Reading an Interface Residue by Residue: A Minibinder Against a DUF6415 Family Protein

Our target is a DUF6415 family natural product biosynthesis protein from Streptomyces klenkii, and the sequence shown may be one domain of it. Our binder is an 86-residue minibinder.

Target sequence: MPAWPGTAVTDGGRPARQPPPRPEASTEVERAIDLILGADMSPPAETIVWSTRKLRRFITEWAPKIKGAAKELLPTDDPRGVAAGMAADEATYRVNYLGPGDGLESAFTYCRSLAGIVRELRGHQQNLRQIASDRRPGIPSSRPAPGADTSRARKPAA
Starting binder sequence: SEIAEAIENFLEALIEAVEKGRPIGYDAVEKVYDLLDSNPAKKREVIRLIAEAYVEGKEIKDPDVKRRTIRRYYPKLRRILFEVLR

In silico complex, binder last:
Amino acid sequence: MPAWPGTAVTDGGRPARQPPPRPEASTEVERAIDLILGADMSPPAETIVWSTRKLRRFITEWAPKIKGAAKELLPTDDPRGVAAGMAADEATYRVNYLGPGDGLESAFTYCRSLAGIVRELRGHQQNLRQIASDRRPGIPSSRPAPGADTSRARKPAA
Amino acid sequence: SEIAEAIENFLEALIEAVEKGRPIGYDAVEKVYDLLDSNPAKKREVIRLIAEAYVEGKEIKDPDVKRRTIRRYYPKLRRILFEVLR
């Protein structure tokens, strides 16, 4: 079980940790993508509104993180990072400056545009997670079963 | 042409949206987006100018000053979009 670097792996006055993403929220975004992109006809207005809200929420939270991860993990001119950054910027633009417009048809096409860019963002997110995983060393030979928490006074230089 | 008309309609919708502090309705942008997908560098420039217009417009309280200031973006954006069209 690899721990995240720089972790707040402990408690007891330790810094607050960010909670992990909730599985329900991830499933809801995937369901919205599948429903909206797979629909042959305009869904009911309630479905469009609910889906739009979930998709916009994903973009607001994750577009900046995906762009930041691309910059951290890849050289500036790497095509994968450039594509991830462009998708993040486009998604952010759609949330910040575009809206559903008037009428059900316009709201549906707006929602479809969000679903498409979110699907693209999730692809970039998966790719970046894989890149990050490939850079991390394997798990050390078996965990130290010891409770010696390595906070151990080793103040490694590295 | 149909695309040229879409460009002019988009620009008027954009200027009105910025003046009113509202998002641009997706129906106004959709056809222009197909055009811009063919030229990612120009697409980025258009998006940057749109963002600049919203930021600048937010700083202006006088509606007449805002309108004049925001309308200066119309010819800049039009030139870029028609360059992509060609």
């Amino acid at each position: 079980m690899p721990a995240w670097p720089g972790t707040a792996v402990t408690d007891g006055g330790r810094p607050a940790r960010q909670p992990p993403p909730r599985p329900e929220a991830s499933t809801e975004v995937e369901r919205a993508i599948d429903l909206i992109l797979g629909a042959d006809m305009s869904p009911p207005a309630e479905t469009i509104v609910w889906s739009t809200r979930k998709l916009r929420r994903f973009i607001t939270e994750w577009a900046p993180k995906i762009k930041g991860a691309a910059k951290e993990l890849l050289p500036t001119d790497d095509p994968r990072g450039v594509a991830a950054g462009m998708a993040a910027d486009e998604a952010t633009y759609r949330v910040n400056y575009l809206g559903p417009g008037d009428g059900l048809e316009s709201a549906f096409t707006y929602c479809r545009s969000l679903a498409g860019i979110v699907r693209e963002l999730r692809g970039h997110q998966q790719n970046l997670r894989q890149i990050a995983s490939d850079r991390r060393p394997g798990i050390p030979s078996s965990r130290p079963a010891p409770g010696a928490d390595t906070s151990r006074a080793r103040k490694p230089a590295a | 042409s149909e695309i040229a008309e879409a460009i002019e309609n988009f620009l008027e919708a954009l200027i009105e949206a910025v003046e009113k502090g509202r998002p641009i309705g997706y129906d106004a942008v959709e056809k222009v987006y197909d055009l811009l997908d063919s030229n990612p560098a120009k697409k980025r420039e258009v998006i940057r100018l749109i963002a600049e217009a919203y930021v600048e417009g937010k700083e202006i309280k006088d509606p007449d000053v805002k309108r004049r200031t925001i309308r200066r973006y119309y010819p800049k954006l039009r030139r870029i979009l028609f360059e992509v069209l060609r």

Structures and binding outcomes here are all computed, and nobody has measured any of them.

Look first at the site. The target offers one helix carrying Met86, Glu90, Tyr93, Arg94 and Tyr97, then a loop from Leu98 through Gly99, Pro100 and Gly101 to Asp102, then further helical residues: Ser106, Thr109, Tyr110, Ser113, Ile117 and Glu120. It is a mixed surface, with aromatic rings, a greasy leucine, and charges of both signs.

The starting binder meets it with a loop and two helices. Binder Pro23 and Ile24 sit in the loop against target Leu98, and Ile24 also pairs backbone to backbone with target Tyr97 and Gly99. Tyr26, Asp27, Val29 and Tyr33 follow on the binder's second helix. Lys43, Ile47, Ile50, Ala51 and Tyr54 lie along its third helix, facing the target's Glu90, Tyr93 and Tyr97. Each mutant below is made from the best design so far, and is compared with it.

1. Q: Can I order p.Tyr54Asn with p.Arg79Lys without worrying about losing predicted binding? Binder Tyr54, on the third helix, packs against target Tyr97. Binder Arg79, on the fourth helix, has no steady contact with the target.
A: No, predicted binding likely drops, and by a wide margin, so the starting design stays the best design so far. The model finds no binding pose it trusts, which leaves no new contacts to read. A likely reason is that asparagine, small and polar, cannot replace an aromatic ring against Tyr97, though the pair was tested together.

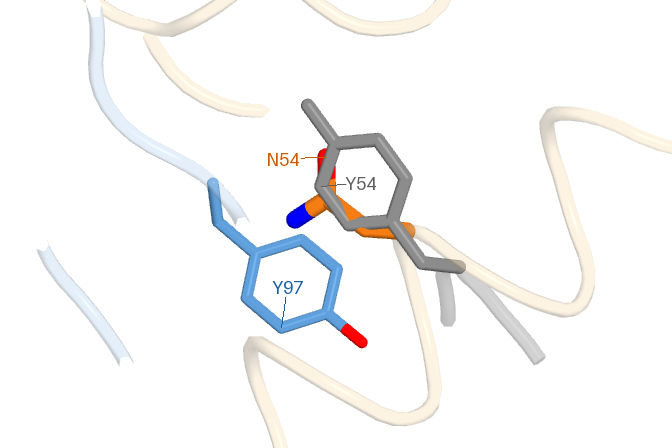
p.Tyr54Asn in close-up, with the old side chain gray, the new one orange and the target's Tyr97 blue. Each close-up shows one of several predicted models, with close polar atoms joined by dashes; the text goes by what most predictions agree on, which may be fewer bonds.

2. Q: Does p.Pro40Arg with p.Glu45Ala bring about stronger predicted binding than that of the best design so far? Both residues are on the binder's third helix. Pro40 only grazes target Met86, and Glu45 has no steady contact with the target.
A: Yes, the prediction is for tighter binding, and both mutations are carried forward. Arg40 now forms salt bridges with target Glu90 and Glu120, while Ala45 still touches nothing steadily. Nearby, binder Arg44 packs on Glu90, and Asp27's side chain hydrogen-bonds to the backbone of target Asp102. Tyr33 loses its hydrogen bond to Glu90. The probable gain is a positive charge set among acidic residues, but no mutant separates the two mutations.

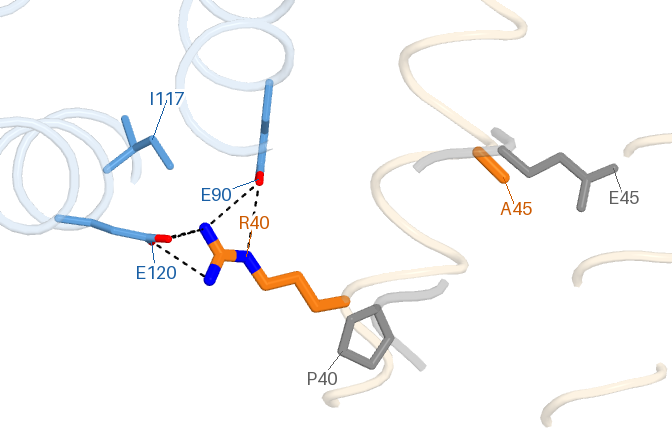
p.Pro40Arg and p.Glu45Ala, with the old binder laid onto the new pose, near target Glu90, Ile117 and Glu120.

3. Q: True or false: p.Tyr26Gly with p.Ile47Leu would boost the binder's predicted affinity for the target? Binder Tyr26, on the second helix, packs on target Leu98, Thr109 and Tyr110 and shares a backbone-to-backbone hydrogen bond with Gly99. Binder Ile47, on the third helix, packs on Tyr93, Arg94 and Leu98.
A: False; predicted affinity goes down, steeply, and neither mutation is kept. No trustworthy pose emerges. Glycine has no side chain, so everything Tyr26's ring covered is presumably left bare. Leucine for isoleucine is a far gentler swap, but this mutant cannot clear it of blame.

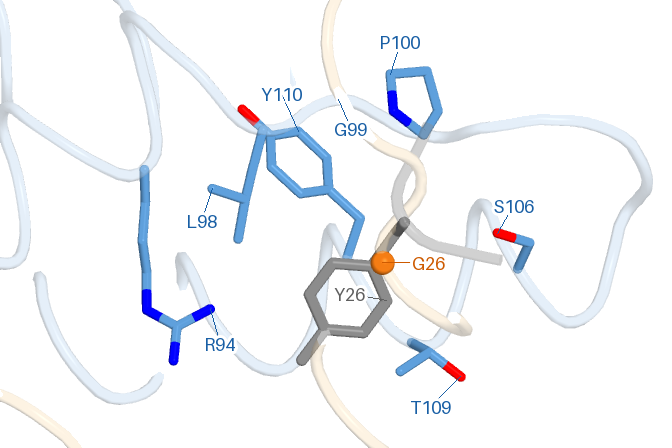
p.Tyr26Gly in close-up, with target Arg94, Leu98, Gly99, Pro100, Ser106, Thr109 and Tyr110.

4. Q: Is p.Pro23Tyr with p.Asp27Lys an upgrade over the best design so far for predicted binding? Binder Pro23, in the loop, packs on target Tyr97 and Leu98. Binder Asp27, at the start of the second helix, packs on Gly101, bonds through its side chain to the backbone of Asp102 and through its own backbone to Ser106, and sits close to Asp102's like charge.
A: No, it's a predicted downgrade, and a large one; the best design so far stands. Yet the new contacts look plentiful. Tyr23 hydrogen-bonds to target Arg56 and packs on Asn96, Tyr97, Leu98 and Gly99, while Lys27 forms a salt bridge with Glu105 and keeps the backbone bond to Ser106. The side-chain bond to Asp102's backbone is gone, but the contacts alone do not explain so large a fall.

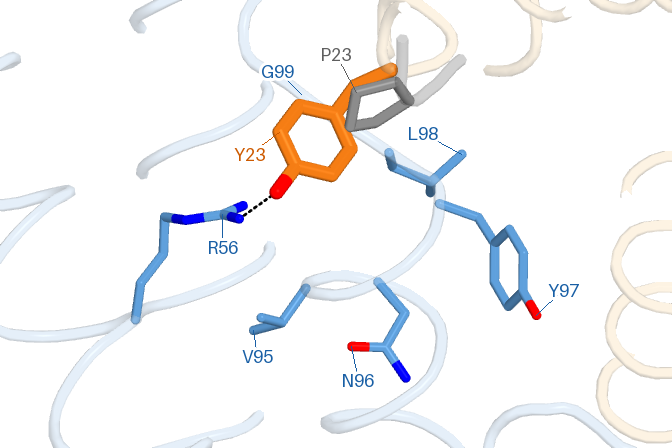
p.Pro23Tyr, with the old binder laid onto the new pose, near target Arg56, Val95, Asn96, Tyr97, Leu98 and Gly99.

5. Q: Give me a call on p.Asp27Ser, p.Arg44Lys, p.Ile47Lys and p.Ala51His together: keep, cut, or indifferent? Asp27 has the contacts just described. On the binder's third helix, Arg44 packs on target Met86 and Glu90 and forms a salt bridge with Glu90, Ile47 packs on Tyr93, Arg94 and Leu98, and Ala51 packs on Tyr93 and Tyr97.
A: Cut; predicted binding worsens greatly, and all four are dropped. Ser27 hydrogen-bonds to Ser106, Lys44 holds nothing steadily, Lys47 pairs with Glu90 but packs only on Tyr93, and His51 bonds to and packs on Tyr97. Lys47 probably gives up greasy packing for its charge. How the blame divides among the four is unknown.

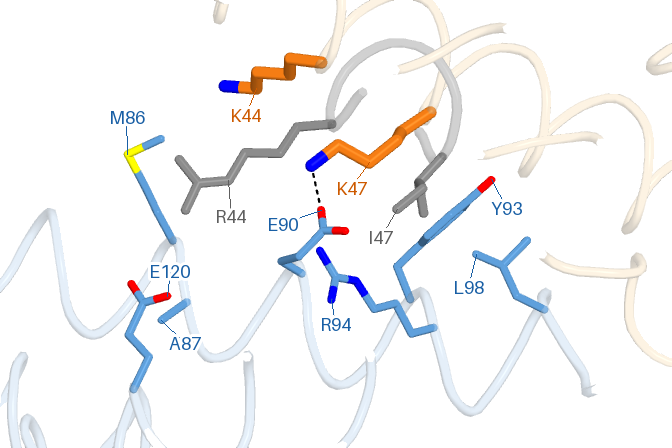
p.Ile47Lys and p.Arg44Lys in close-up, with target Met86, Ala87, Glu90, Tyr93, Arg94, Leu98 and Glu120.

6. Q: Does p.Asp27Ala disrupt the binder's predicted association with the target? Here the mutation stands alone. Asp27 still packs on target Gly101, with its side chain bonded to the backbone of Asp102 and its backbone to Ser106.
A: Yes, association is predicted to be disrupted, severely, and Asp27 stays. The model settles on no reliable pose. Alanine cannot make the side-chain hydrogen bond, which is the likeliest loss. With nothing else changed, this result belongs to position 27 alone.

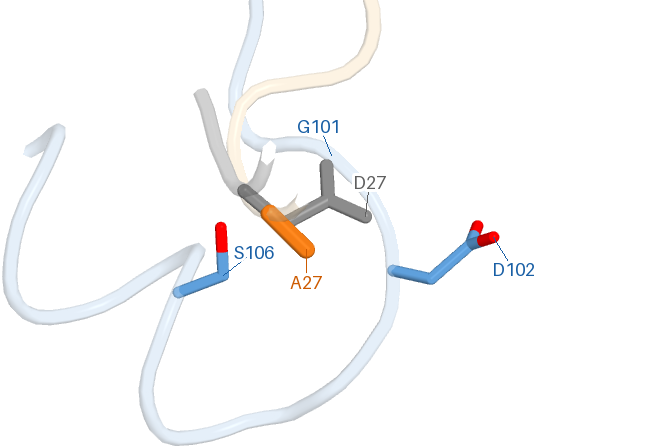
p.Asp27Ala, laid onto the earlier design's pose, near target Gly101, Asp102 and Ser106.

7. Q: Can I order p.Pro23Tyr with p.Asp27Val without worrying about losing predicted binding? Pro23 still packs on target Tyr97 and Leu98, and Asp27 keeps its bonds to Asp102 and Ser106.
A: No, predicted binding likely drops, again by a lot, and the best design so far is unchanged. There is no dependable pose to inspect. Valine, like alanine, has no polar group to offer Asp102's backbone, which may be enough to explain the fall. Tyr23's own share remains unclear.

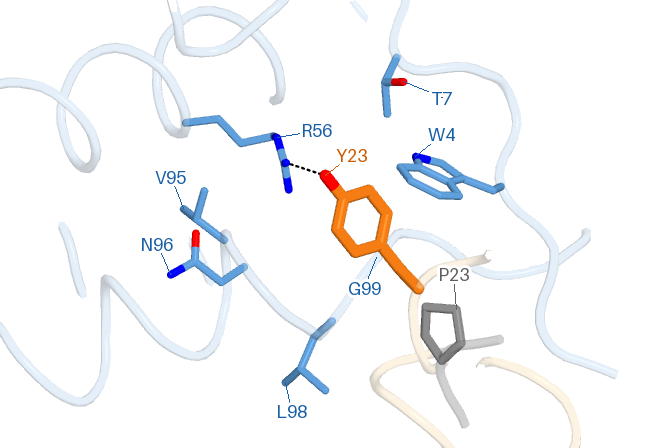
p.Pro23Tyr in close-up, with target Trp4, Thr7, Arg56, Val95, Asn96, Leu98 and Gly99.

8. Q: Does p.Ile24Phe with p.Asp27His, p.Glu30Asp and p.Ala51Trp bring about stronger predicted binding than that of the best design so far? Binder Ile24 packs on target Leu98 and pairs by backbone with Tyr97 and Gly99. Asp27 has its usual bonds, Glu30 merely brushes Thr109, and Ala51 packs on Tyr93 and Tyr97.
A: No, binding is predicted to weaken, heavily, and none of the four is kept. No pose earns confidence. Tryptophan is far larger than alanine, so crowding against the two tyrosines is a fair guess, but Asp27 is lost here too and no single mutation can be singled out.

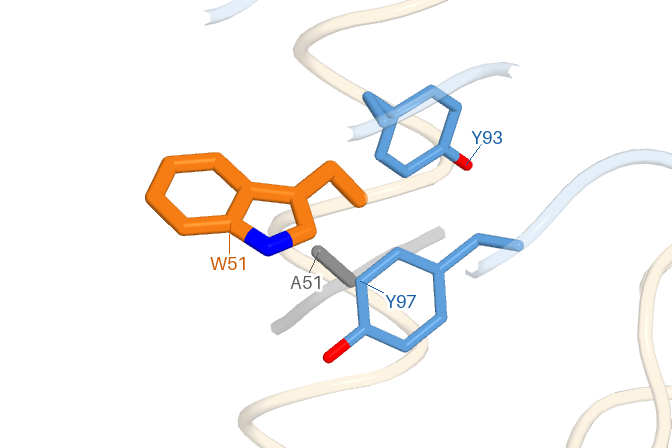
p.Ala51Trp in close-up, with target Tyr93 and Tyr97.

9. Q: True or false: p.Ile24Ala with p.Asp27Glu, p.Tyr33Met and p.Ile50Arg would boost the binder's predicted affinity for the target? Ile24 and Asp27 hold the contacts already given. Binder Tyr33 only skims target Arg94, and binder Ile50 packs on Tyr97.
A: False; predicted affinity goes down, far down, and the best design so far remains. Once more the model commits to no pose. Alanine trims the greasy surface facing Leu98, and arginine puts charge where Ile50 had packed on a ring. Either could hurt, but the mutant does not say which does.

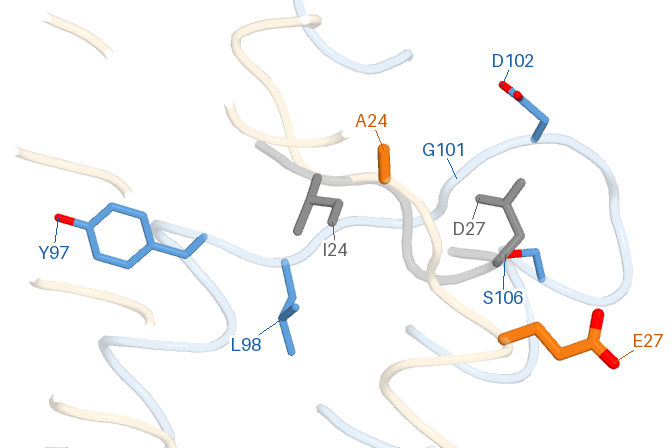
p.Asp27Glu and p.Ile24Ala in close-up, with target Tyr97, Leu98, Gly101, Asp102 and Ser106.

10. Q: Is p.Val55Gln an upgrade over the best design so far for predicted binding? Binder Val55, on the third helix, scarcely reaches target Tyr97.
A: Yes, it's a predicted upgrade, and Gln55 is carried forward. It both hydrogen-bonds to Tyr97 and packs on it. Binder Glu30 now packs on Thr109, while Asp27 loses its side-chain bond to Asp102's backbone but keeps its backbone bond to Ser106. Glutamine is longer than valine and polar, which probably lets it engage Tyr97 in both ways. This mutation was made alone, so the credit is its own.

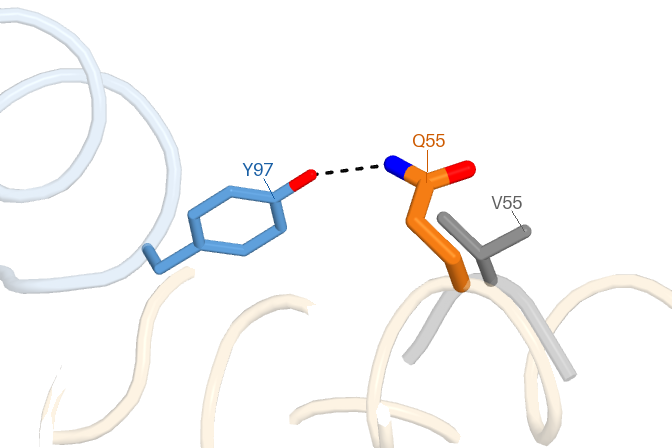
p.Val55Gln in close-up, with target Tyr97.

11. Q: Give me a call on p.Tyr26His with p.Asp27Glu: keep, cut, or indifferent? Binder Tyr26 packs on target Leu98, Thr109, Tyr110 and Ser113, with its backbone pairing to Gly99. Asp27 packs on Ser106, bonds to it by backbone, and sits near Asp102.
A: Cut; predicted binding worsens by a large step, and both are dropped. His26 gains hydrogen bonds to Thr109 and to the backbone of Ser106, and keeps the Gly99 pairing, but no longer packs on Leu98 or Ser113. Glu27 hydrogen-bonds to Ser106. Histidine's smaller, more polar ring probably covers less greasy surface, and the added polar bonds do not make up for it in the prediction.

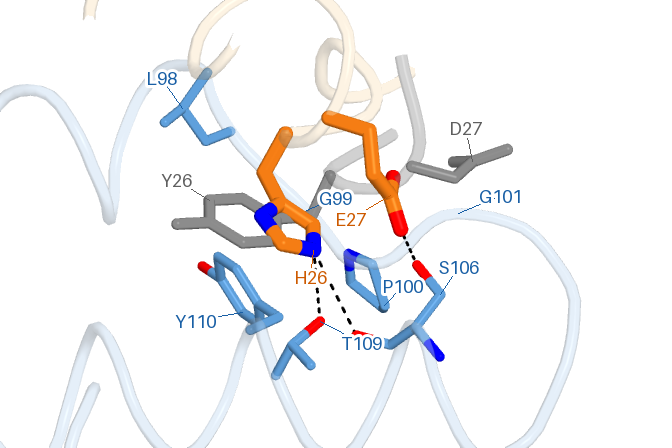
p.Tyr26His and p.Asp27Glu in close-up, with target Leu98, Gly99, Pro100, Gly101, Ser106, Thr109 and Tyr110.

12. Q: Does p.Asp27Gly with p.Ile47Ser disrupt the binder's predicted association with the target? Asp27's contacts are those of the last mutant, and Ile47 packs on target Tyr93, Arg94 and Leu98.
A: Yes, association is predicted to be disrupted, plainly though less drastically than in the other failures so far. Neither mutation is kept. Gly27 retains only the backbone bond to Ser106. Ser47 hydrogen-bonds to Glu90 but packs on Tyr93 alone, and Arg40 and Arg44 lose their salt bridges with Glu90. Serine is probably too small and polar to fill isoleucine's place, with Gly27 possibly adding to the harm.

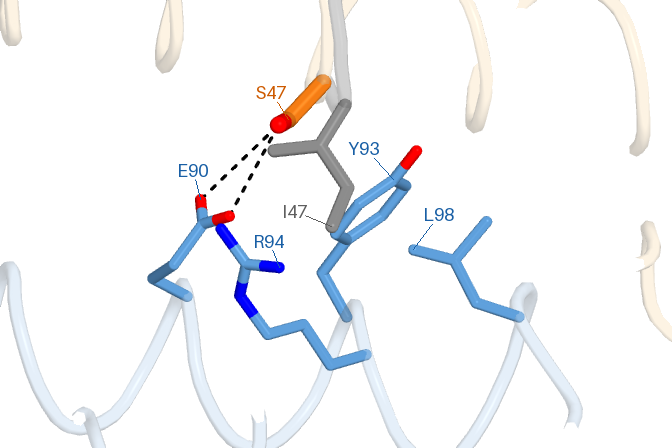
p.Ile47Ser in close-up, with target Glu90, Tyr93, Arg94 and Leu98.

13. Q: Can I order p.Ile24Leu with p.Ile47Leu without worrying about losing predicted binding? Ile24 packs on target Leu98 and pairs by backbone with Tyr97 and Gly99. Ile47 has the same three packing partners as before.
A: Yes, predicted binding should improve, and both leucines are carried forward. Leu24 keeps every contact Ile24 had. Leu47 packs on Glu90, Tyr93 and Leu98, and binder Tyr26 gains a hydrogen bond to Arg94. Some packing is lost, by Pro23 on Tyr97 and by Ile50 on Tyr97. Both swaps preserve size and greasiness, which presumably lets the interface resettle, but the contacts do not show which leucine helps.

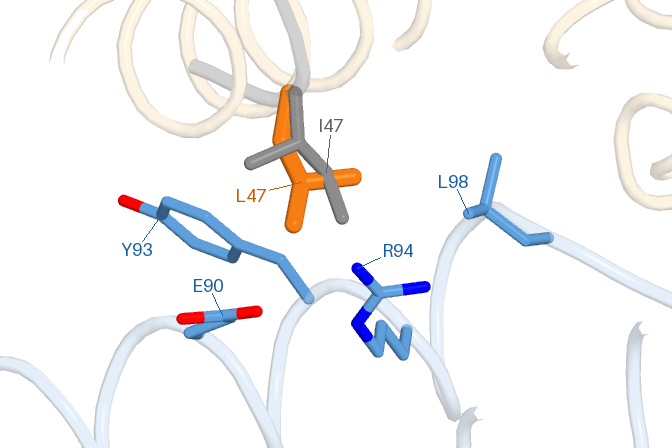
p.Ile47Leu in close-up, with target Glu90, Tyr93, Arg94 and Leu98.

14. Q: Does p.Glu5Ala with p.Tyr33Phe, p.Leu47Val and p.Gly57Ala bring about stronger predicted binding than that of the best design so far? Leu47 packs on target Glu90, Tyr93 and Leu98, and Tyr33 just skims Arg94. Glu5, on the first helix, and Gly57, on the third, have no steady contact with the target.
A: Yes, the prediction again is for tighter binding, and all four are carried forward. Val47 packs on Glu90, Tyr93 and Arg94, Phe33 still only skims Arg94, and Ala5 and Ala57 remain clear of the target. Since alanine favors a helix more than glycine does, p.Gly57Ala may steady the binder itself, but the four arrive together and the credit cannot be divided.

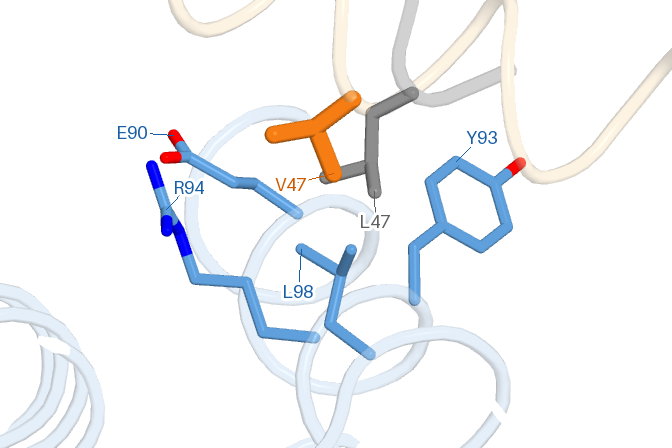
p.Leu47Val in close-up, with target Glu90, Tyr93, Arg94 and Leu98.

15. Q: True or false: p.Leu14Phe with p.Leu36Phe would boost the binder's predicted affinity for the target? Leu14, on the first helix, and Leu36, on the second, have no steady contact with the target.
A: False; predicted affinity goes down sharply, and both leucines stay. The new phenylalanines do not touch the target either. Elsewhere, Lys43 gains a salt bridge with Glu90, while Tyr26 loses its bond to Arg94 and Arg40 its salt bridge with Glu120. If these leucines pack within the binder, larger rings may disturb its shape, though the contacts cannot confirm that.

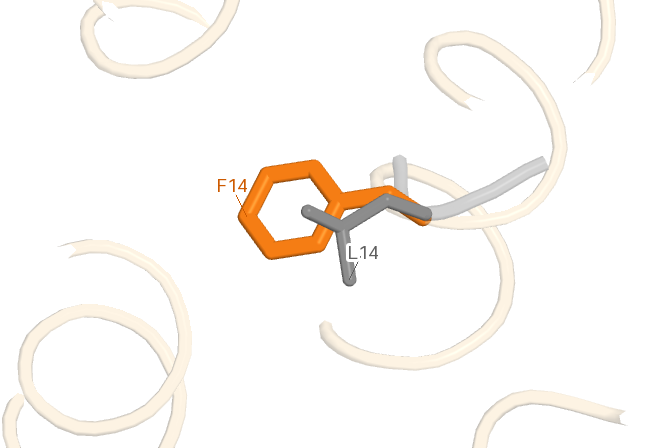
p.Leu14Phe in close-up, with no target residue near enough to be drawn.

The best design overall is therefore the one from mutant 14, predicted to bind far better than the starting design.

Final binder sequence: SEIAAAIENFLEALIEAVEKGRPLGYDAVEKVFDLLDSNRAKKRAVVRLIAEAYQEAKEIKDPDVKRRTIRRYYPKLRRILFEVLR

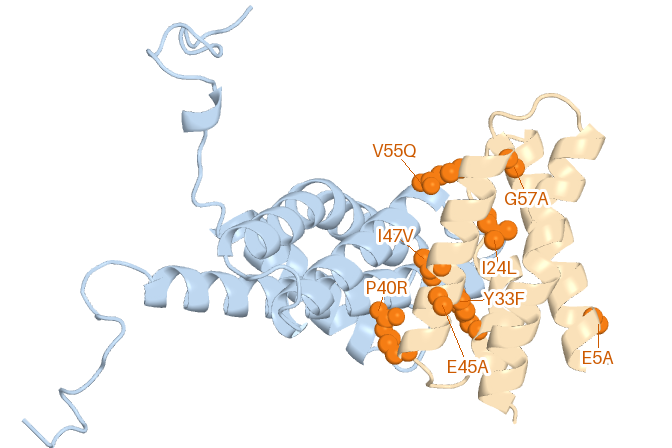
The whole final complex, with the target pale blue, the binder pale orange, and the side chains that differ from the start shown as orange spheres.

So what does this target want from a binder? The predictions favor a greasy residue at binder position 24, isoleucine or leucine, against target Leu98, with its backbone pairing to Tyr97 and Gly99. They favor tyrosine at 26, reaching across to Thr109 and Tyr110; glycine and histidine there both appear in mutants predicted to do worse, though never alone. They favor aspartate at 27 most firmly. Alanine there is predicted to fail by itself, and every other replacement, even glutamate, sits in a mutant that fares worse.

Along the third helix, position 47 suits a medium-sized greasy side chain beside Tyr93, and lysine and serine go with predicted losses. Positions 51 and 54 face Tyr97, where a small alanine and an aromatic tyrosine are the safer choices, on evidence from combined mutations. Glutamine at 55 is the clearest single predicted gain. Arginine at 40, near Glu90 and Glu120, is favored too, though it came with p.Glu45Ala.

What do the predictions say to avoid? Trading greasy packing for a lone polar bond or charge, disturbing Asp27, and assuming that residues far from the target are free to change. And do not trust a long contact list by itself: mutant 4 has one, and is still predicted to bind far worse.